Swapping antibody side chains against an ankyrin repeat protein

The surface this antibody Fv covers is a run of helices and short loops on an ankyrin repeat protein from Vitrella brassicaformis. It is largely hydrophobic, with polar and charged side chains scattered around it.

The target sequence: MADEYEVVEALFKAAEKGECASVTQMIKTHGVAILDKRNDSGNTPFLAALDEVGAMQVMYDAYGPSILKQTDKLGRTAMHEAALLGKLAAVNQLLEWDPKLIDARDITDTAKRRTLTHRPLRAA

The starting antibody: VH: QVQLVQSGAEVKKPGASVKVSCKASGYTFTNANISWVRQAPGQGLEWMGVILLGRLLFYAQKLQGRVTMTTDTSTSTAYMELRSLRSDDTAVYYCARLASQRLDVWGQGTTVTVSS VL: DIQMTQSPSSLSASVGDRVTITCRASEDVSYHVSWYQQKPGKAPKLLIYAADILETGVPSRFSGSGSGTDFTLTISSLQPEDFATYYCQQIDTGITFGQGTKLEIK

In silico complex, binder last:
């Protein structure tokens, strides 16, 4: 049998590359709890997929809205990270699922950190 | 039927400011995400920035420091203010709703002319 | 910033022609690309989003394709009302428009 490391590594690769059919099949095969697994950076598959809104949708549909509460090792949700990185497609989708995410503690501080560390949408 | 209706044309001098309004109707504005896009005469579309849910702002780097975007939910109106105007700010300014990762509804445009 | 480069800058075609306009992103933008049509004196109109999804009410002769960095808008049989300027737009990181492609009647 493939060991847990190989399954988790394949899941993260599929999530990061937006391979929605692969993500769907892995959830079906291994159960939705695999979406709680973490990579070496401490991210879940959902947190690792911010470039791929389609994969985020697949995982949201399977796991349910509580996936939005998942945090990285710094306590940051997908909303915090997407806002920090200027991932507007992801930010827009997250707020459509739950508008209250804009009220999350430190969303404003996350945006201010872009100013201090040169965010993707740089000041003119 | 969703509509965005913008304020009228403006003529300004260099160094002044302009504030363009964008009034929304036909949907619940409390979830409104409004992007602003401008178009200089004979030129293409240039993104200026977006305000999400009245609070989260992303500005184009070129305009950071000169632009302010706000909303007023009581009047269902978004505003874009551009300060320290220059002649190359002459453009048509559009507001557009951001929904499902696309700009699906556009205002009619507001012509701003900056001349001495 | 992610640059979106359209090709060609302008194009002459006849009614009934098949037209293809391309757009290249400077970085991978996944499927997060939309296409807009703009006629003189009018606001842009959304045609296609998520690279290949047709907006409601847009004629089926319009189609989109692509992912990553290379995207295409196709008009399968050009109609008189299709002479306009077309813009691609990414929303993966910030928003960036292509420079536009002017489609003129031949």
């Amino acid at each position: 049998m493939a060991d847990e490391y190989e399954v988790v590594e394949a899941l993260f690769k599929a999530a990061e590359k937006g391979e929605c059919a692969s993500v769907t099949q892995m959830i079906k095969t291994h159960g939705v709890a695999i979406l709680d697994k973490r990579n070496d950076s401490g991210n879940t598959p959902f947190l690792a997929a911010l470039d791929e809104v389609g994969a985020m949708q697949v995982m949201y549909d399977a796991y349910g809205p509580s996936i939005l509460k998942q945090t990285d090792k710094l306590g940051r949700t997908a909303m915090h990270e997407a806002a920090l990185l200027g991932k507007l497609a992801a930010v827009n989708q997250l707020l459509e699922w739950d508008p209250k995410l804009i009220d999350a503690r430190d969303i404003t501080d996350t945006a201010k950190r872009r100013t201090l560390t040169h965010r993707p949408l740089r000041a003119a | 039927q969703v509509q965005l209706v913008q304020s009228g044309a403006e003529v300004k001098k260099p160094g002044a400011s302009v504030k363009v309004s964008c009034k929304a109707s036909g949907y619940t504005f409390t979830n409104a995400n409004i992007s602003w896009v401008r178009q200089a005469p004979g030129q293409g579309l240039e993104w200026m920035g977006v305000i999400l849910l009245g609070r989260l702002l992303f500005y184009a780097q070129k305009l950071q420091g000169r632009v302010t975007m706000t909303t007023d939910t009581s009047t269902s109106t978004a505003y874009m203010e551009l300060r320290s105007l220059r002649s190359d700010d002459t453009a048509v300014y559009y507001c557009a709703r951001l929904a499902s990762q696309r700009l699906d509804v556009w205002g009619q445009g507001t012509t701003v002319t900056v001349s001495s | 910033d992610i640059q979106m480069t359209q090709s060609p800058s302008s194009l002459s075609a006849s009614v009934g022609d098949r037209v293809t306009i391309t757009c290249r992103a400077s970085e991978d933008v996944s499927y997060h690309v939309s296409w807009y049509q703009q006629k003189p004196g009018k606001a842009p109109k959304l045609l296609i989003y998520a690279a290949d999804i047709l907006e409601t009410g847009v004629p089926s002769r319009f189609s989109g394709s692509g992912s990553g960095t290379d995207f295409t808008l196709t008009i399968s049989s050009l109609q008189p009302e299709d002479f306009a300027t077309y813009y691609c737009q990414q929303i993966d990181t910030g928003i960036t428009f292509g420079q536009g492609t002017k489609l003129e009647i031949k």

Antibody residues take H: or L: for the heavy or light chain and are numbered sequentially along each, while target residues have no prefix. At the start, CDR-H2 covers L88, L95 and I102, CDR-H3 hydrogen bonds to N92 and E96, and CDR-L3 follows the backbone from G86 to A89.

Nothing here is measured in a lab; every structure and outcome is computed. Each mutant is built on the best design so far, called the reference, and compared with it.

Under H:L56W, the interface is predicted to become much weaker. The leucine rests against I102, and the mutant cannot be placed reliably on the target. Tryptophan is also hydrophobic, but its broad, rigid rings may not fit here.

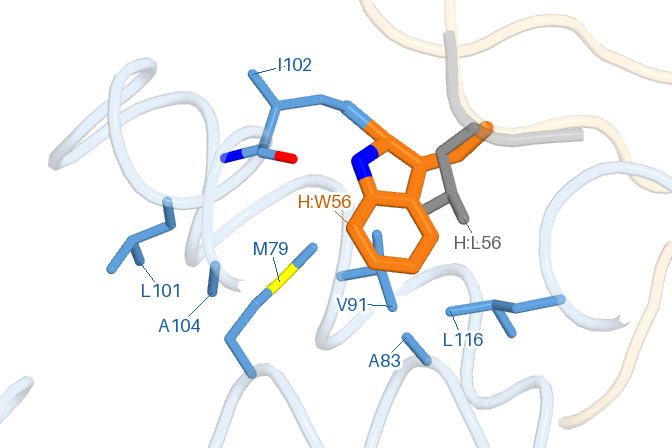
H:L56W near M79, V91 and I102, with the old side chain gray, the new one orange and target residues blue. The close-ups each come from a single predicted structure, whose polar contacts are dashed; the text follows the consensus of the predictions, so the two can differ.

The H:R55H/H:F58V mutant falls far short of the reference in modelled binding. H:R55 forms a salt bridge with D103 and leans on I102, while H:F58 covers A83, G86 and L88. The new contacts are uncertain, but histidine is shorter and mostly uncharged, and valine covers less surface, so either swap could be responsible.

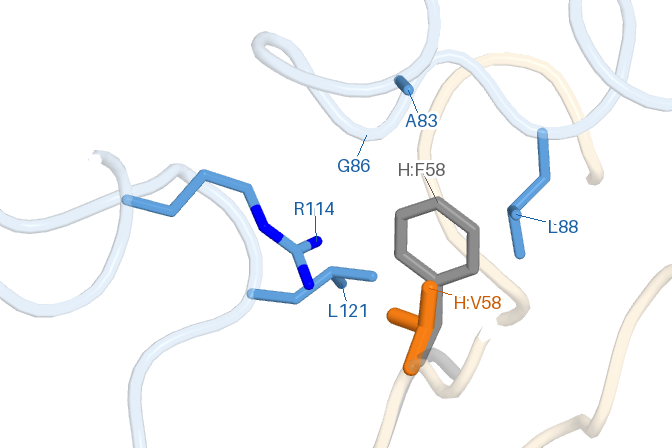
H:F58V laid onto the reference pose, near A83, G86 and L88.

With H:L57F/L:H32Y, the predicted interaction suffers badly. H:L57 only grazes R114, whereas L:H32 sits against V53 and A89. Tyrosine might crowd that spot, though there is no dependable pose to show it, and the swaps are not separated.

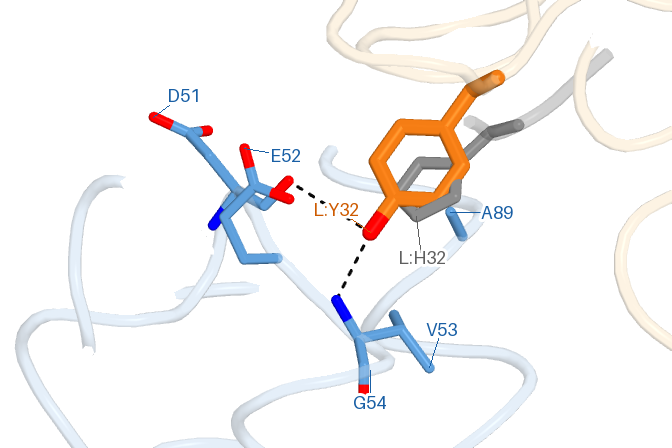
L:H32Y beside D51, E52, V53 and A89.

L:S30W against the reference: a large predicted advantage to the reference. The serine hydroxyl hydrogen bonds to E52. The mutant's placement is unresolved, but trading that small donor for a bulky ring plausibly costs the bond or crowds the loop.

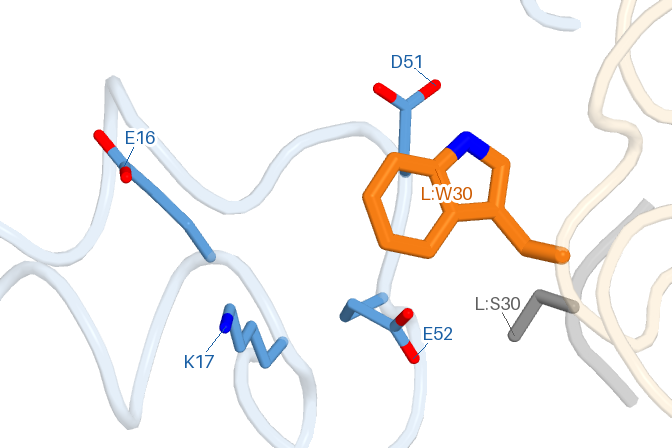
L:S30W with E16, K17, D51 and E52.

The H:A99K mutant is expected to bind more tightly than the reference, and takes its place. Lysine, like alanine, only brushes N92 and E96, while elsewhere H:Y59 comes to rest on T115. A positive charge near E96 may help, but no salt bridge appears, and the local contacts don't explain the gain.

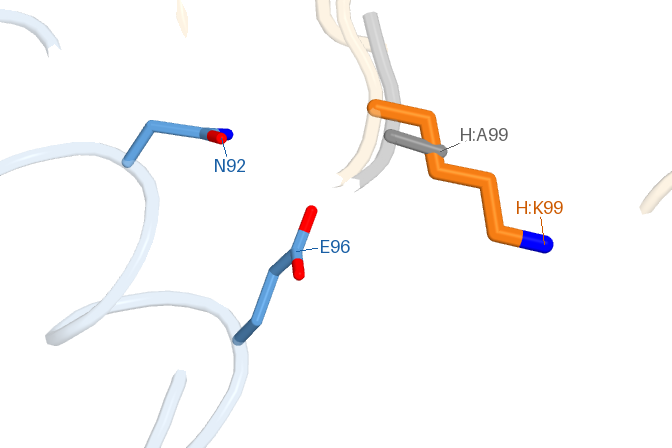
H:A99K next to N92 and E96.

The calculations indicate that H:L53P strongly disfavors complex formation. The leucine spans a hydrophobic patch made of L95, P99 and I102. Proline, which yields no trustworthy pose, probably covers less of it and may distort the CDR-H2 backbone.

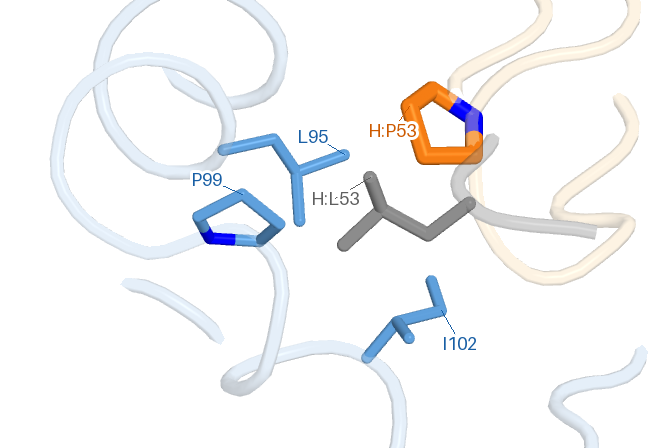
H:L53P facing L95, P99 and I102.

Under L:H32Q/L:D92L, the modelled interface grows stronger, and both swaps join the reference. Glutamine gives up histidine's contacts with V53 and A89 for a hydrogen bond to the D51 backbone. Leucine loses aspartate's salt bridge to K87, keeps the backbone bond to L88 and lies against D51. Nearby, L:T93 trades its hydrogen bond to K87 for packing against G86 and K87, and L:G94 loses its backbone bond to G86. Removing a negative charge beside D51 may outweigh those losses, though neither swap can be credited alone.

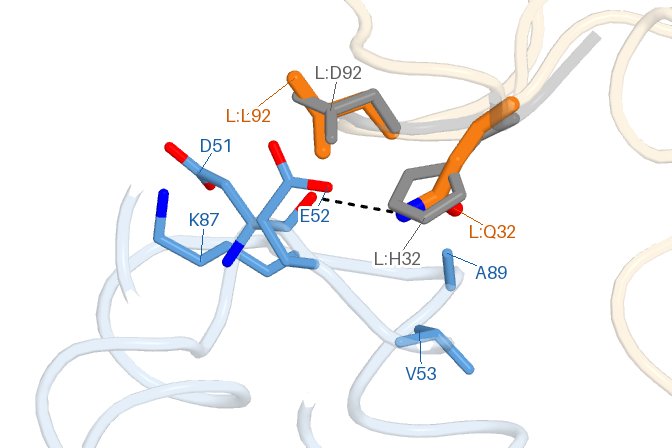
L:H32Q/L:D92L among D51, V53, K87 and A89.

The H:G54Y/L:S30A mutant greatly underperforms the reference in predicted binding. Neither glycine nor tyrosine at H:54 makes lasting contact with the target, and alanine cannot form serine's hydrogen bond to E52. That is the visible loss, but replacing a flexible glycine could also strain CDR-H2.

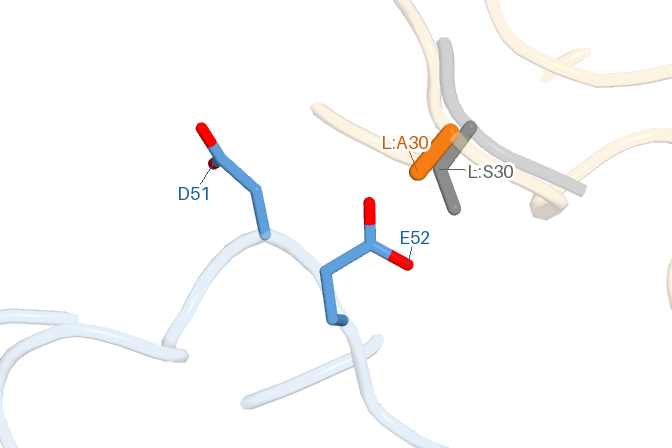
L:S30A beside D51 and E52.

With H:L53W/H:L57N, the computed interaction suffers heavily. Tryptophan keeps leucine's partners and adds E96, while H:57 stays peripheral. The antibody shifts, gaining contacts with L88, V91 and N92, but H:L52 leaves L95 and H:S100 loses its hydrogen bonds to E96. A larger side chain can apparently touch more while unseating its neighbors, though the asparagine may contribute too.

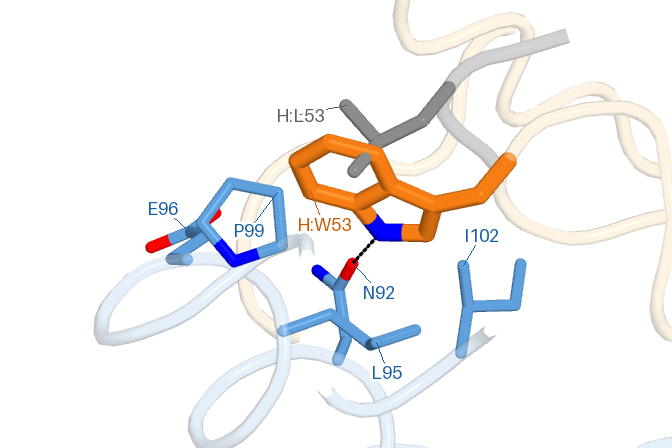
H:L53W with N92, L95, E96, P99 and I102.

Comparing H:L52D/H:Y59M/H:L98H with the reference, the prediction favors the reference by far. H:L52 contacts L95, H:L98 meets L88 and N92, and H:Y59 now just skims T115 and T117. No clear pose emerges. Polar groups against L95 and L88 are likely culprits, especially aspartate, which is costly to pull out of water.

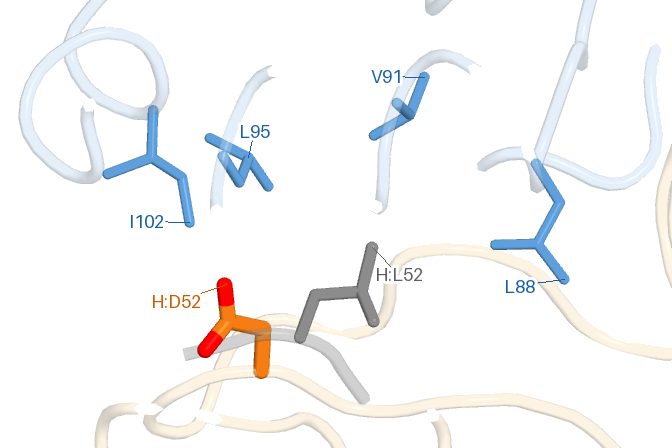
H:L52D laid onto the reference pose, near L88, V91, L95 and I102.

The H:F58L/H:L98T mutant is expected to bind much less tightly than the reference. The phenylalanine lies across G86, L88 and V91, and H:L98 also helps cover L88. The new arrangement is uncertain, but shrinking both may leave that target leucine poorly enclosed.

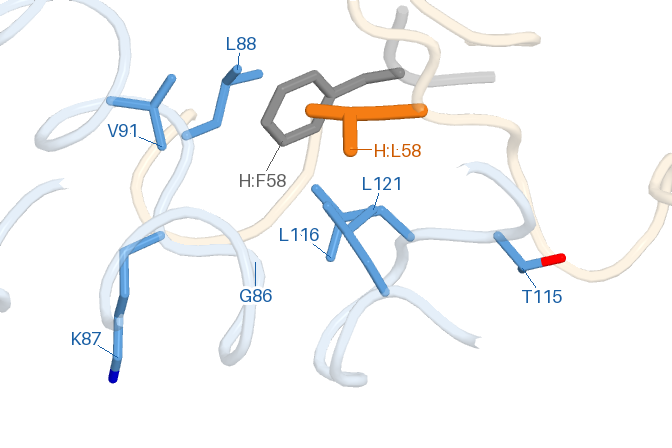
H:F58L near G86, K87, L88 and V91.

By calculation, H:L56G/L:S30P/L:I95P works strongly against complex formation. The original residues engage I102, E52 and L88 respectively, and the mutant has no convincing placement. Glycine removes a hydrophobic side chain, while the prolines constrain light chain loops and eliminate the serine hydroxyl. Any of these could matter.

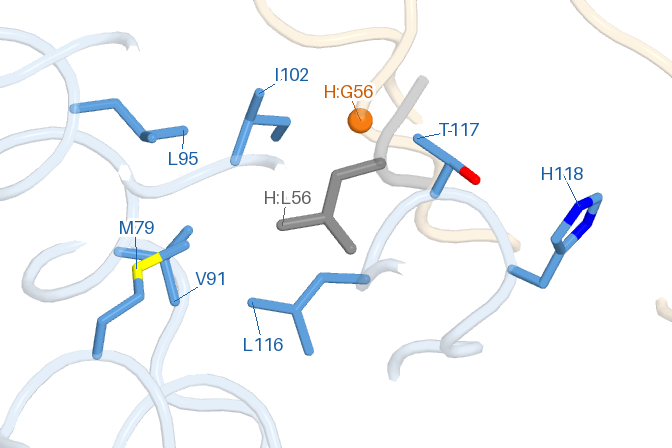
H:L56G with M79, V91, L95 and I102.

Under L:L92T, the predicted interface is about as strong as before, so leucine stays. Threonine drops the D51 contact and makes backbone bonds to both L88 and A89. As the pose shifts, new contacts with V53 and L88 appear, while the backbone bonds from H:S100 to N92 and L:I91 to A89 go. Leucine's packing thus looks dispensable, and being uncharged may matter more.

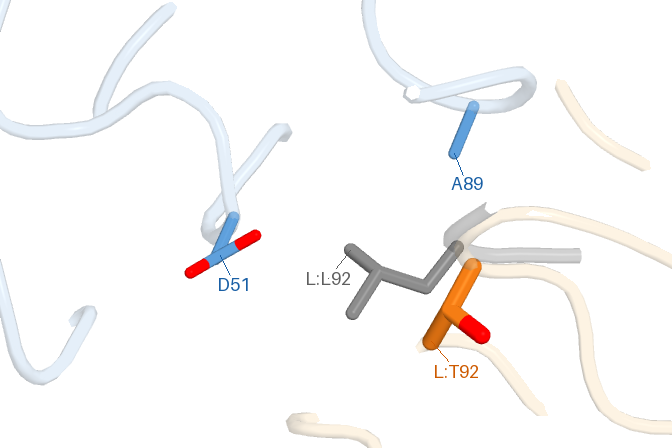
L:L92T alongside D51 and A89.

The H:F58H mutant trails far behind the reference in modelled binding and cannot be positioned with confidence. This swap isolates the phenylalanine over G86, L88 and V91. Histidine is aromatic too, but smaller and more polar, which suggests the site needs a large nonpolar face.

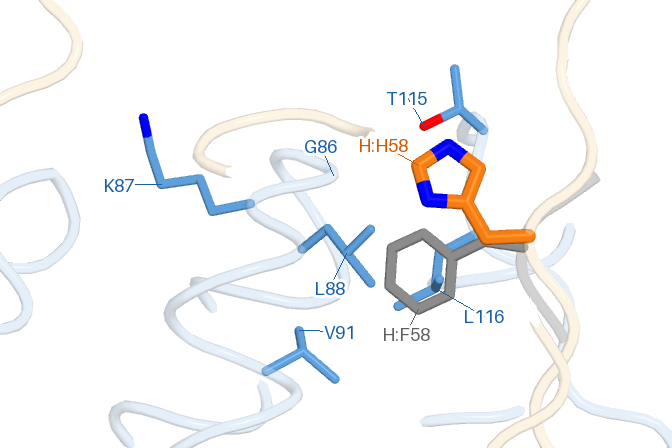
H:F58H beside G86, K87, L88 and V91.

With H:L56Y/H:L57Y, the predicted interaction deteriorates sharply. H:L56 sits on I102, while H:L57 lightly touches T115, L116 and T117. Added bulk is a plausible cause, but the mutant's contacts are too uncertain to say.

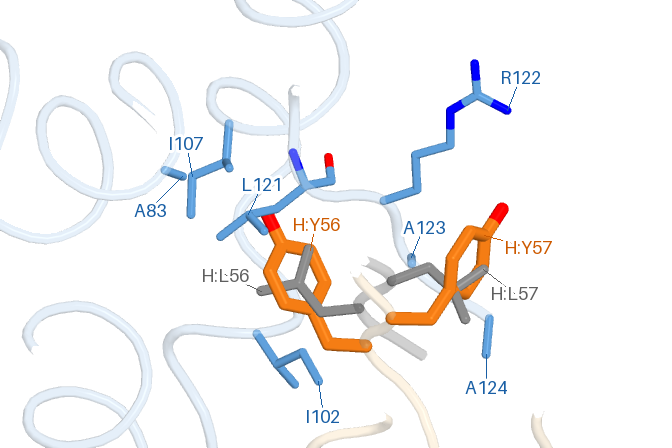
H:L56Y/H:L57Y with A83, I102, I107 and L121.

H:L56Y alone against the reference: a wide computed margin for the reference. Tyrosine still reaches I102 and adds L116, but the antibody moves. H:N33 gains a hydrogen bond to N92, while H:S100 loses its side-chain bond to E96 and H:Q101 lets go of A89 and N92. This swap is enough for a large loss and, together with H:L56W, suggests that big rings fit poorly here.

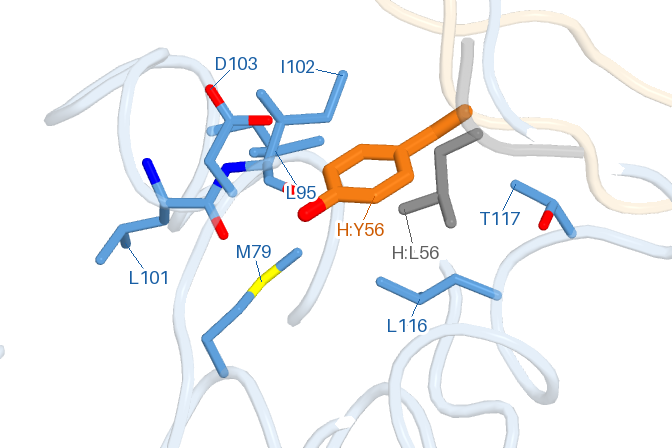
H:L56Y near M79, L95, I102 and L116.

The H:N31Y/H:S100N/L:G94L mutant is predicted to bind more tightly than the reference, and all three swaps are kept. Tyrosine reaches P99, where H:N31 has no steady contact. H:N100 retains the backbone bonds to N92 and E96 but lacks serine's side-chain bond. L:L94 settles against G86, which glycine only grazes, and restores the backbone bond there. H:F58 also regains A83, while L:T93 stops packing against G86 and K87. Wider coverage may explain the gain, though each swap's share is unknown.

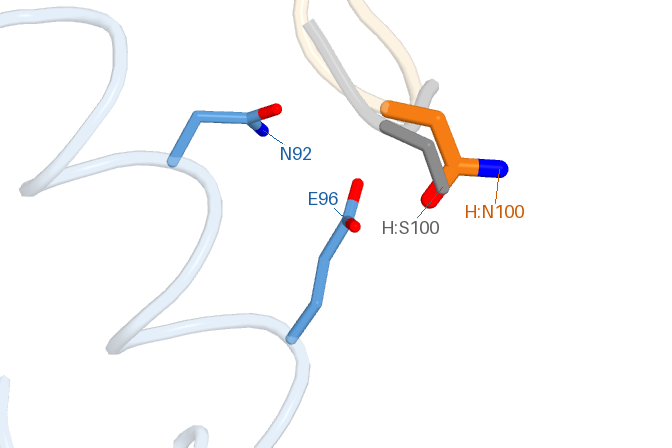
H:S100N next to N92 and E96.

The best design overall carries H:N31Y/H:A99K/H:S100N and L:H32Q/L:D92L/L:G94L. Its interface is confidently modelled, and its predicted binding is far better than the starting antibody's.

Its sequence: VH: QVQLVQSGAEVKKPGASVKVSCKASGYTFTYANISWVRQAPGQGLEWMGVILLGRLLFYAQKLQGRVTMTTDTSTSTAYMELRSLRSDDTAVYYCARLKNQRLDVWGQGTTVTVSS VL: DIQMTQSPSSLSASVGDRVTITCRASEDVSYQVSWYQQKPGKAPKLLIYAADILETGVPSRFSGSGSGTDFTLTISSLQPEDFATYYCQQILTLITFGQGTKLEIK

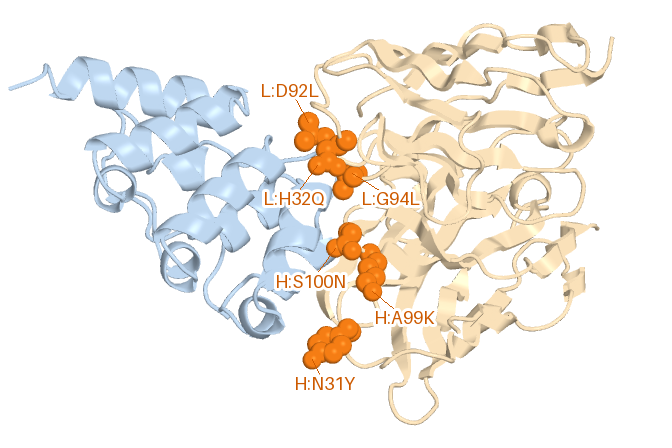
The final complex, with the target pale blue, the antibody pale orange and side chains that differ from the start as orange spheres.

The predictions favor a binder that covers the target's hydrophobic stretch with closely fitted side chains. That means leucines at H:52, H:53 and H:56 over L95, P99 and I102, and phenylalanine at H:58 joining H:V50, H:L98, L:I91 and L:I95 around L88. The favored design also keeps a small hydrogen bond donor at L:30 for E52, arginine at H:55 for D103, and backbone bonds from CDR-H3 to N92 and E96 and from CDR-L3 to G86, L88 and A89.

The predicted gains lie around that core. Lysine at H:99 helps on its own, while glutamine at L:32, an uncharged L:92 beside D51, tyrosine at H:31, asparagine at H:100 and leucine at L:94 are favored as parts of combinations. The clearest things to avoid are large aromatics at H:56 and L:30, proline at H:53 and histidine at H:58. With less certainty, the predictions also discourage shrinking the side chains around L88 or putting a charge against L95.